# A minibinder against bacterial riboflavin synthase

Target sequence: MRFRFVRIRRTVVFTGLVEEIGQIKTVRAAGASRQFAISAPKITADIKIDDSICINGVCLTVIRHDADSFEVQAVDETLRKTNLGQLQTGSKVNLERALRPTDRLGGHFVQGHVDGTARIISLEPQAAGKLMTVEVPESLCRYVIQHGSIALDGVSLTVARLAGNSITLALIPHTLASTTLGLRRPGDSLNVETDLLGKYIEKLMTHSAHGTEGIIDKLKAGGYITSQ

Starting binder sequence: DLVDFDNFTADELIAAAEISMFMIWAVSQAGEEPTEEAEEKAEKIIEKYLKDNPKKKKVFDKHKDELQKLFLIYVEFMEELQ

Predicted complex (target, then binder):
Amino acid sequence: MRFRFVRIRRTVVFTGLVEEIGQIKTVRAAGASRQFAISAPKITADIKIDDSICINGVCLTVIRHDADSFEVQAVDETLRKTNLGQLQTGSKVNLERALRPTDRLGGHFVQGHVDGTARIISLEPQAAGKLMTVEVPESLCRYVIQHGSIALDGVSLTVARLAGNSITLALIPHTLASTTLGLRRPGDSLNVETDLLGKYIEKLMTHSAHGTEGIIDKLKAGGYITSQ
Amino acid sequence: DLVDFDNFTADELIAAAEISMFMIWAVSQAGEEPTEEAEEKAEKIIEKYLKDNPKKKKVFDKHKDELQKLFLIYVEFMEELQ
């Protein structure tokens, strides 16, 4: 495709495949902002000032680092909109570095731009892993695709069931062991980023030769959205 | 500018959208200027992605003409997000 090589600004994306569970070392107020120092010996081996790191699904910029920790600053809006406002010394967080051209895309496209928060309603043990049900704000459910992807606290998960404002996700043993989701309880708040794919499909509907009903009908027939 | 989705299955439509999103990201990694070197770099990234995803490779080959339209629509979409 010849035009696929048009000029486009460099973009940062993540995959939702958590690389490390970090720990908050310090929280320092900086006006309405907060600075977090995060212990993360694995990813700090390969980071630089101005790198983007996804922290519980929030893309933040590295402002300082040392051998086993790094610092970021979260502005007031980020603190109010996400569960980062709840972080304190000892809190554990999911960490992921930005996707590089040499990396395999394992999960899905995660921008690190949290859309809102969800509350854990239940965690049901399974033979292997757990079923987690979360309640998501109604405004975000329109972008949720059944059997599609969603990022919760920066973890790429497949939507097993979508019913009203409730989403059920299967947490396999690896996910429970390698992310903070294994530490969560009913009532906890998770950062939500809906898959950009859902928003893009909404845009595609405005460009359909056969109107929006054609795409909606096709997605319903394929099981990607439910009737009603 | 209009896309004919009649020839897409639901799975192919989802894959085509995902391919378009990845292609734009790959182009953004290749440099801001549309040089021959940048085009080759983006093509290598895209080729690796399709090699790693055989089902998406089939969709890419089958639906090239419509993927060209999806690519342009995604560029417009990303501009609206900014």

The site spanned the target's N-terminal segment, the loops around P101 and F109, and a largely helical stretch from L196 to Y224. The binder faced it with three helices and an N-terminal loop. All structures and outcomes here were predicted by computation, and none came from an experiment.

Each mutant was compared with the working design, the best found up to that point. Numbered positions refer to the binder, while residues written like Y200 belong to the target unless marked otherwise.

## The flanking loops and Y200

The first mutant changed E to W at position 33, a loop residue salt-bridged to R7, and K to R at position 64, which grazed M1 from helix 3. It ranked lower. The tryptophan lay against F5 and R7, and the arginine only brushed M1 and F3. The new packing may not have repaid the lost charge pair.

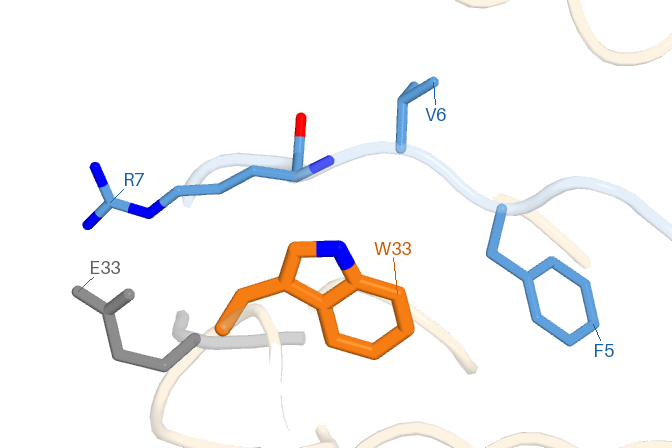
E to W at position 33 near target F5, V6 and R7, with the old side chain gray, the new one orange and target residues blue. Dashes in these pictures mark polar contacts in a single prediction; the text counts only contacts that most of the models share.

In the N-terminal loop, D to E at position 1 accompanied D to T at position 6. The former aspartate skimmed H207, and the latter hydrogen-bonded to H210. Predicted affinity was essentially unchanged. Threonine kept the H210 bond, suggesting that a neutral polar group sufficed, and new backbone bonds to H207 and K218 brought no evident gain.

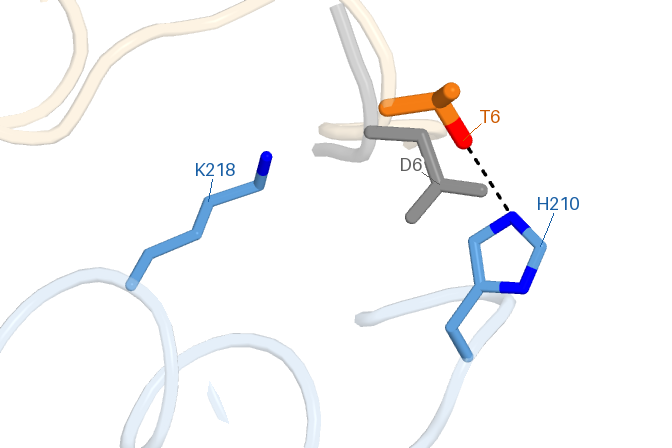
D to T at position 6, with target H210 and K218.

Next came F to E at position 8, whose backbone bonded to K218, and Y to M at position 74, which rested on L196 and Y200. The mutant was predicted to bind worse. The K218 bond survived, but methionine reached only Y200, and position 3 lost its backbone bond to H207. A broad ring may have covered this hydrophobic patch better than a flexible chain.

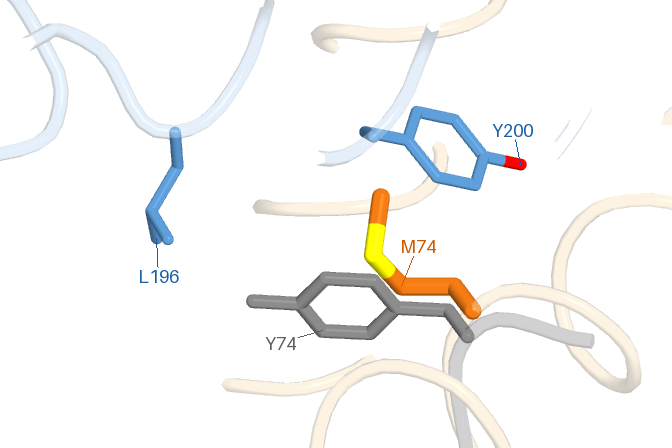
Y to M at position 74, with target L196 and Y200.

## The surface around P101

Q to E at position 29 was paired with K to L at position 48. The glutamine had hydrogen-bonded to R10 and the T11 backbone and touched P101, while the lysine grazed T102 to R104. The ranking held steady. Glutamate formed a salt bridge with R10, perhaps offsetting the lost T11 bond, and leucine made no lasting contact.

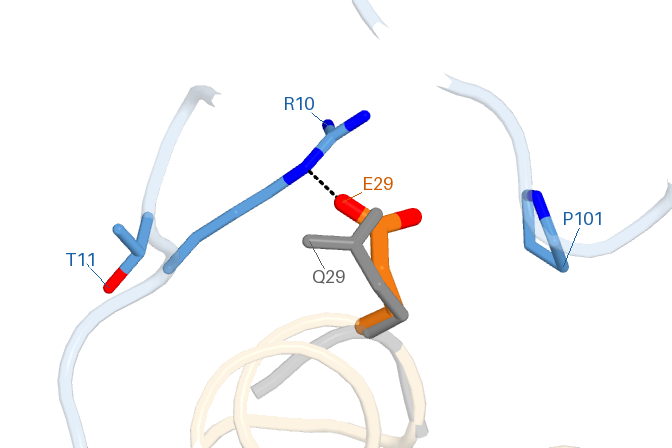
Q to E at position 29, with target R10, T11 and P101.

Another mutant altered helix 1, with F to I at position 22, against L105 and F109, and W to F at position 25, against V13, L99 to P101 and F109. Predicted affinity decreased. Both replacements kept their partners, but position 21 lost Y200 and position 28 lost a hydrogen bond to T11. The smaller side chains may have filled this largely nonpolar surface less snugly.

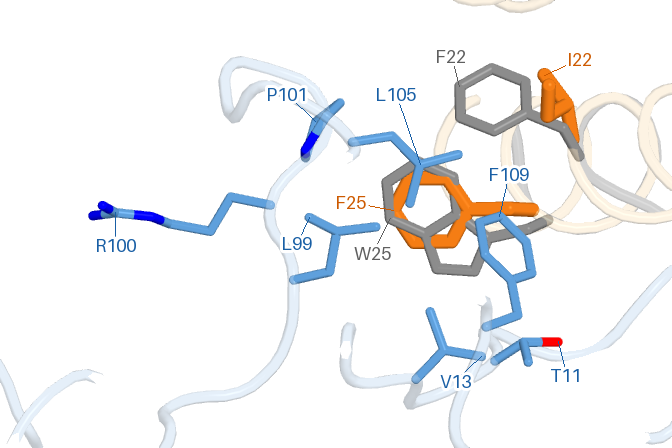
W to F at position 25 and F to I at position 22, with target residues including V13, P101, L105 and F109.

## The helical face from L196 to Y224

D to Y at position 11, which hydrogen-bonded to Y224, was combined with F to Y at position 77, which lay across L196, K199, Y200 and K203. The predicted effect was negative. Position 11 gave up its bond and position 77 lost L196, possibly because an added hydroxyl was ill suited to that nonpolar spot.

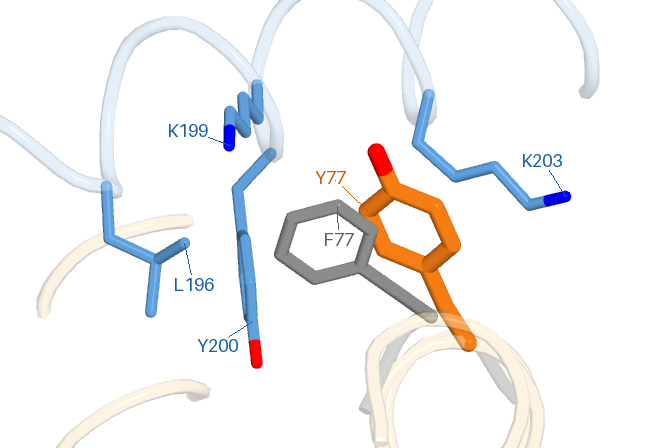
F to Y at position 77, with target L196, K199, Y200 and K203.

Helix 3 then received L to M at position 67, which grazed M1, and L to N at position 70, which touched L204 and bonded to Y200 through its backbone. This mutant ranked lower. Methionine remained marginal, while asparagine added a hydrogen bond to Y200 but left L204. The polar bond was probably a poor exchange for hydrophobic packing.

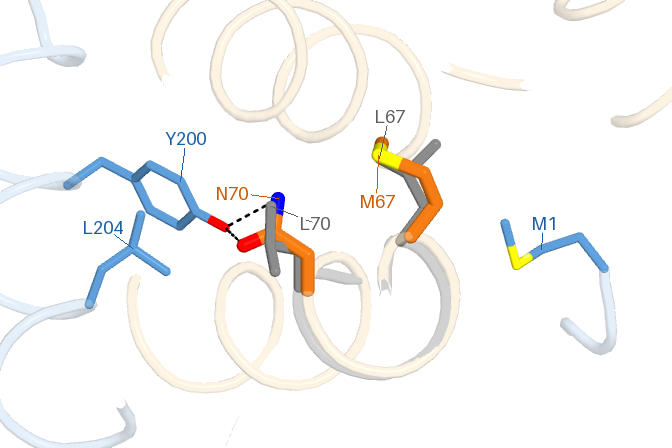
L to N at position 70 and L to M at position 67, with target M1, Y200 and L204.

E to P at position 43, which had no stable target contact, came with E to S at position 76, which was salt-bridged to K203. Predicted affinity fell. Serine scarcely reached K203, and proline stayed clear of the target. Either the lost charge pair or proline's disruption of helix 2 could have been responsible.

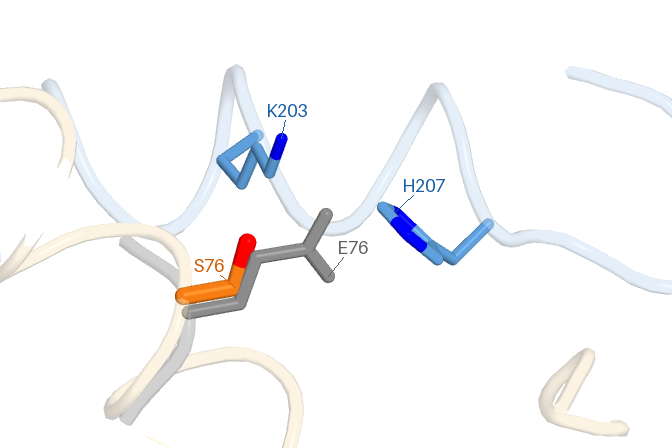
E to S at position 76, with target K203 and H207.

The next changes were A to H at position 10, against K218 and Y224, and I to L at position 73, against K203, L204 and H207. The mutant was predicted to bind far worse. Histidine exchanged Y224 for G222, and leucine lost K203. Both positions may have depended on a close fit, though their effects could not be separated.

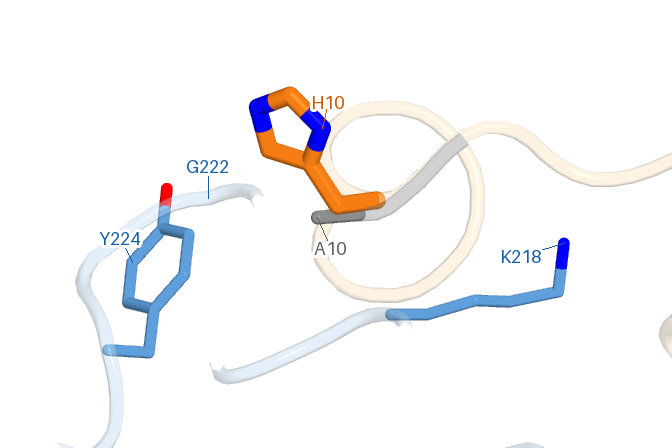
A to H at position 10, with target K218, G222 and Y224.

## The target's N-terminal segment and neighbouring loops

Q to E at position 29, beside R10, T11 and P101, returned with N to G at position 7, which had no persistent contact. The predicted effect was neutral. Glycine also stayed free, and this time glutamate only skimmed its neighbours. The glutamine's hydrogen bonds therefore seemed dispensable.

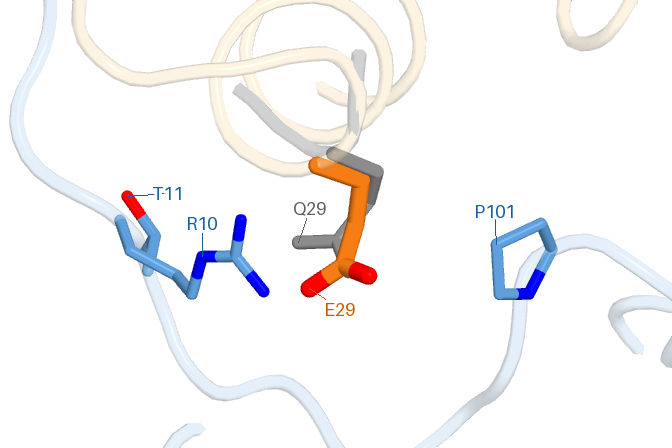
Q to E at position 29, beside target R10, T11 and P101.

W to F at position 25, in the patch around P101, was also retried, with L to E at position 2, which touched H207 to A209. The mutant ranked about level. Phenylalanine kept every partner except R100, and glutamate retained only A209. The smaller ring appeared tolerable, making position 22 the likelier source of the earlier decline.

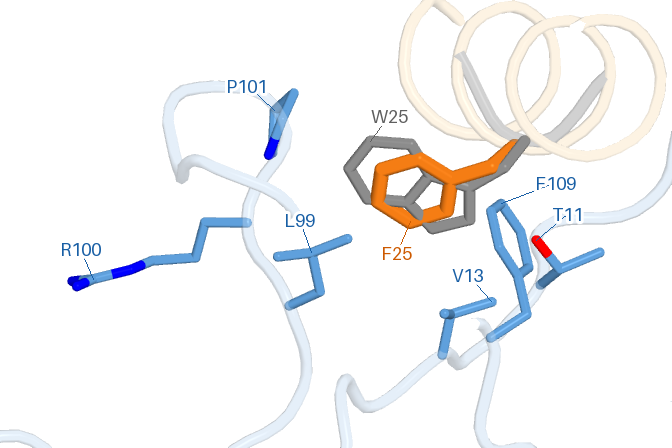
W to F at position 25, with target residues including V13, R100, P101 and F109.

D to S at position 1 and K to L at position 64 replaced residues that grazed H207 and M1, respectively. Predicted affinity increased, and this became the working design. Serine remained peripheral, but leucine settled against F3. Position 23 moved from M1 to F3, and positions 43 and 46 picked up M1. Leucine plausibly suited this hydrophobic segment better than lysine or arginine, although serine may have contributed.

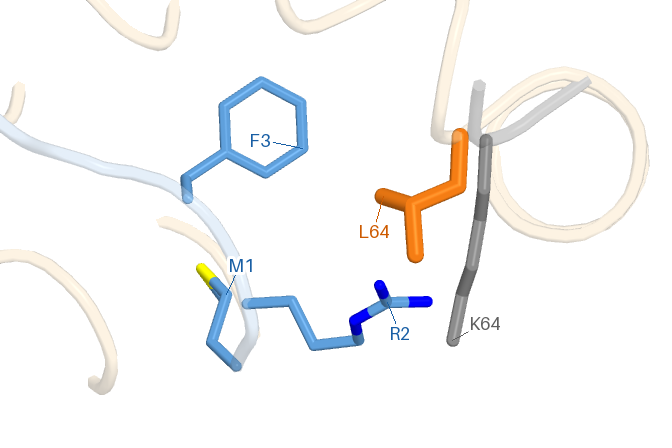
K to L at position 64, with target M1, R2 and F3.

## The P101 loop and the C-terminal helices

On this background, I to F at position 45, against P101, was joined by I to A at position 73, against K203, L204 and H207. The predicted effect was strongly negative. Phenylalanine still met P101, whereas alanine kept only H207. Both replacements at position 73 had thus lost K203 in mutants that ranked far lower, suggesting that isoleucine's size and branching mattered.

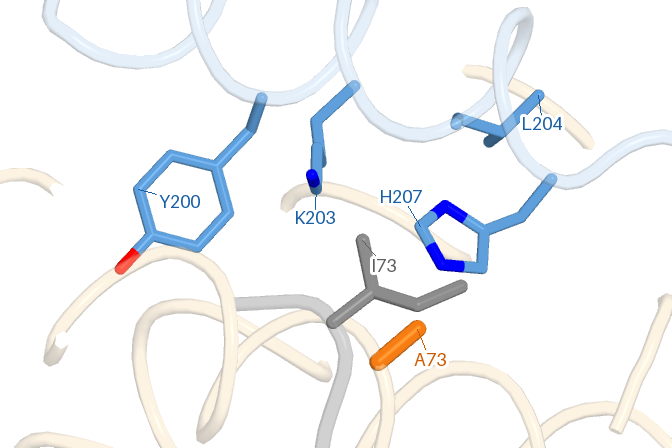
I to A at position 73, with target Y200, K203, L204 and H207.

Helix 1 received L to I at position 13, which had brushed I215 and L219, and I to H at position 24, which touched I8. The mutant ranked higher and became the working design. Isoleucine nestled against I215, K218 and L219, while histidine preserved the I8 contact. Closer packing by the branched side chain was a likely reason, though neither change was tested alone.

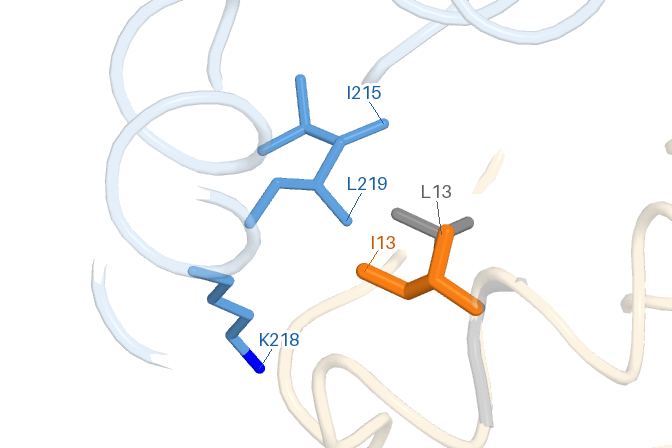
L to I at position 13, with target I215, K218 and L219.

L to K at position 2, alongside H207 to A209, was tested with F to M at position 8, backbone-bonded to K218. Predicted affinity hardly moved, so neither was kept. Lysine bonded to the T206 backbone, and methionine retained the K218 bond, as expected for a main-chain interaction.

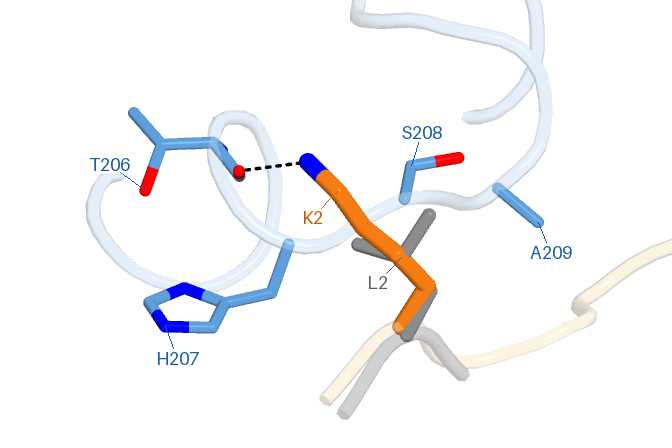
L to K at position 2, with target T206, H207, S208 and A209.

## The interface as a whole

The best design carried D to S at position 1, L to I at position 13, I to H at position 24 and K to L at position 64. It ranked far higher than the start, and its interface was predicted with confidence. In that model, binder L64 lay against R2, while binder M23, I46 and F60 covered F3.

Final binder sequence: SLVDFDNFTADEIIAAAEISMFMHWAVSQAGEEPTEEAEEKAEKIIEKYLKDNPKKKKVFDKHLDELQKLFLIYVEFMEELQ

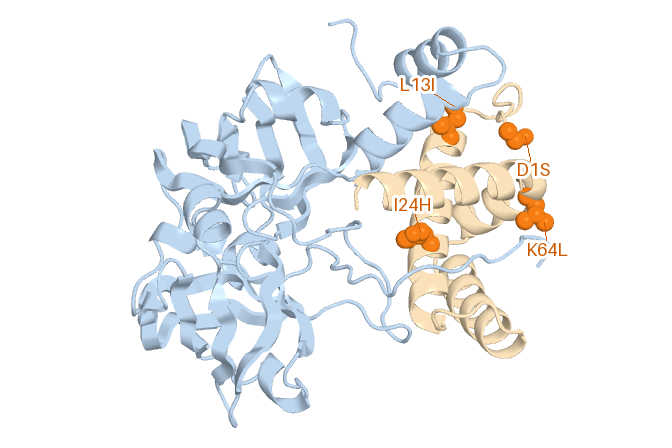
The final complex, with the target pale blue, the binder pale orange and side chains differing from the start as orange spheres.

Because changes came in pairs, individual preferences remained inferences. The predictions favored hydrophobic coverage of the helical face from L196 to H207, with leucine at position 70, isoleucine at 73, tyrosine at 74 and phenylalanine at 77. They also favored aromatic rings at positions 22 and 25 near F109, isoleucine at 13 against I215 and L219, a small residue at 10, and leucine at 64 by the target's N-terminus.

Acidic side chains were favored at positions 11, 33 and 76, facing Y224, R7 and K203, whereas positions 2 and 29 tolerated different chemistry. The predictions argued against removing those salt bridges, adding polar groups to the helical face's nonpolar contacts, placing proline in helix 2 and, above all, reshaping position 73.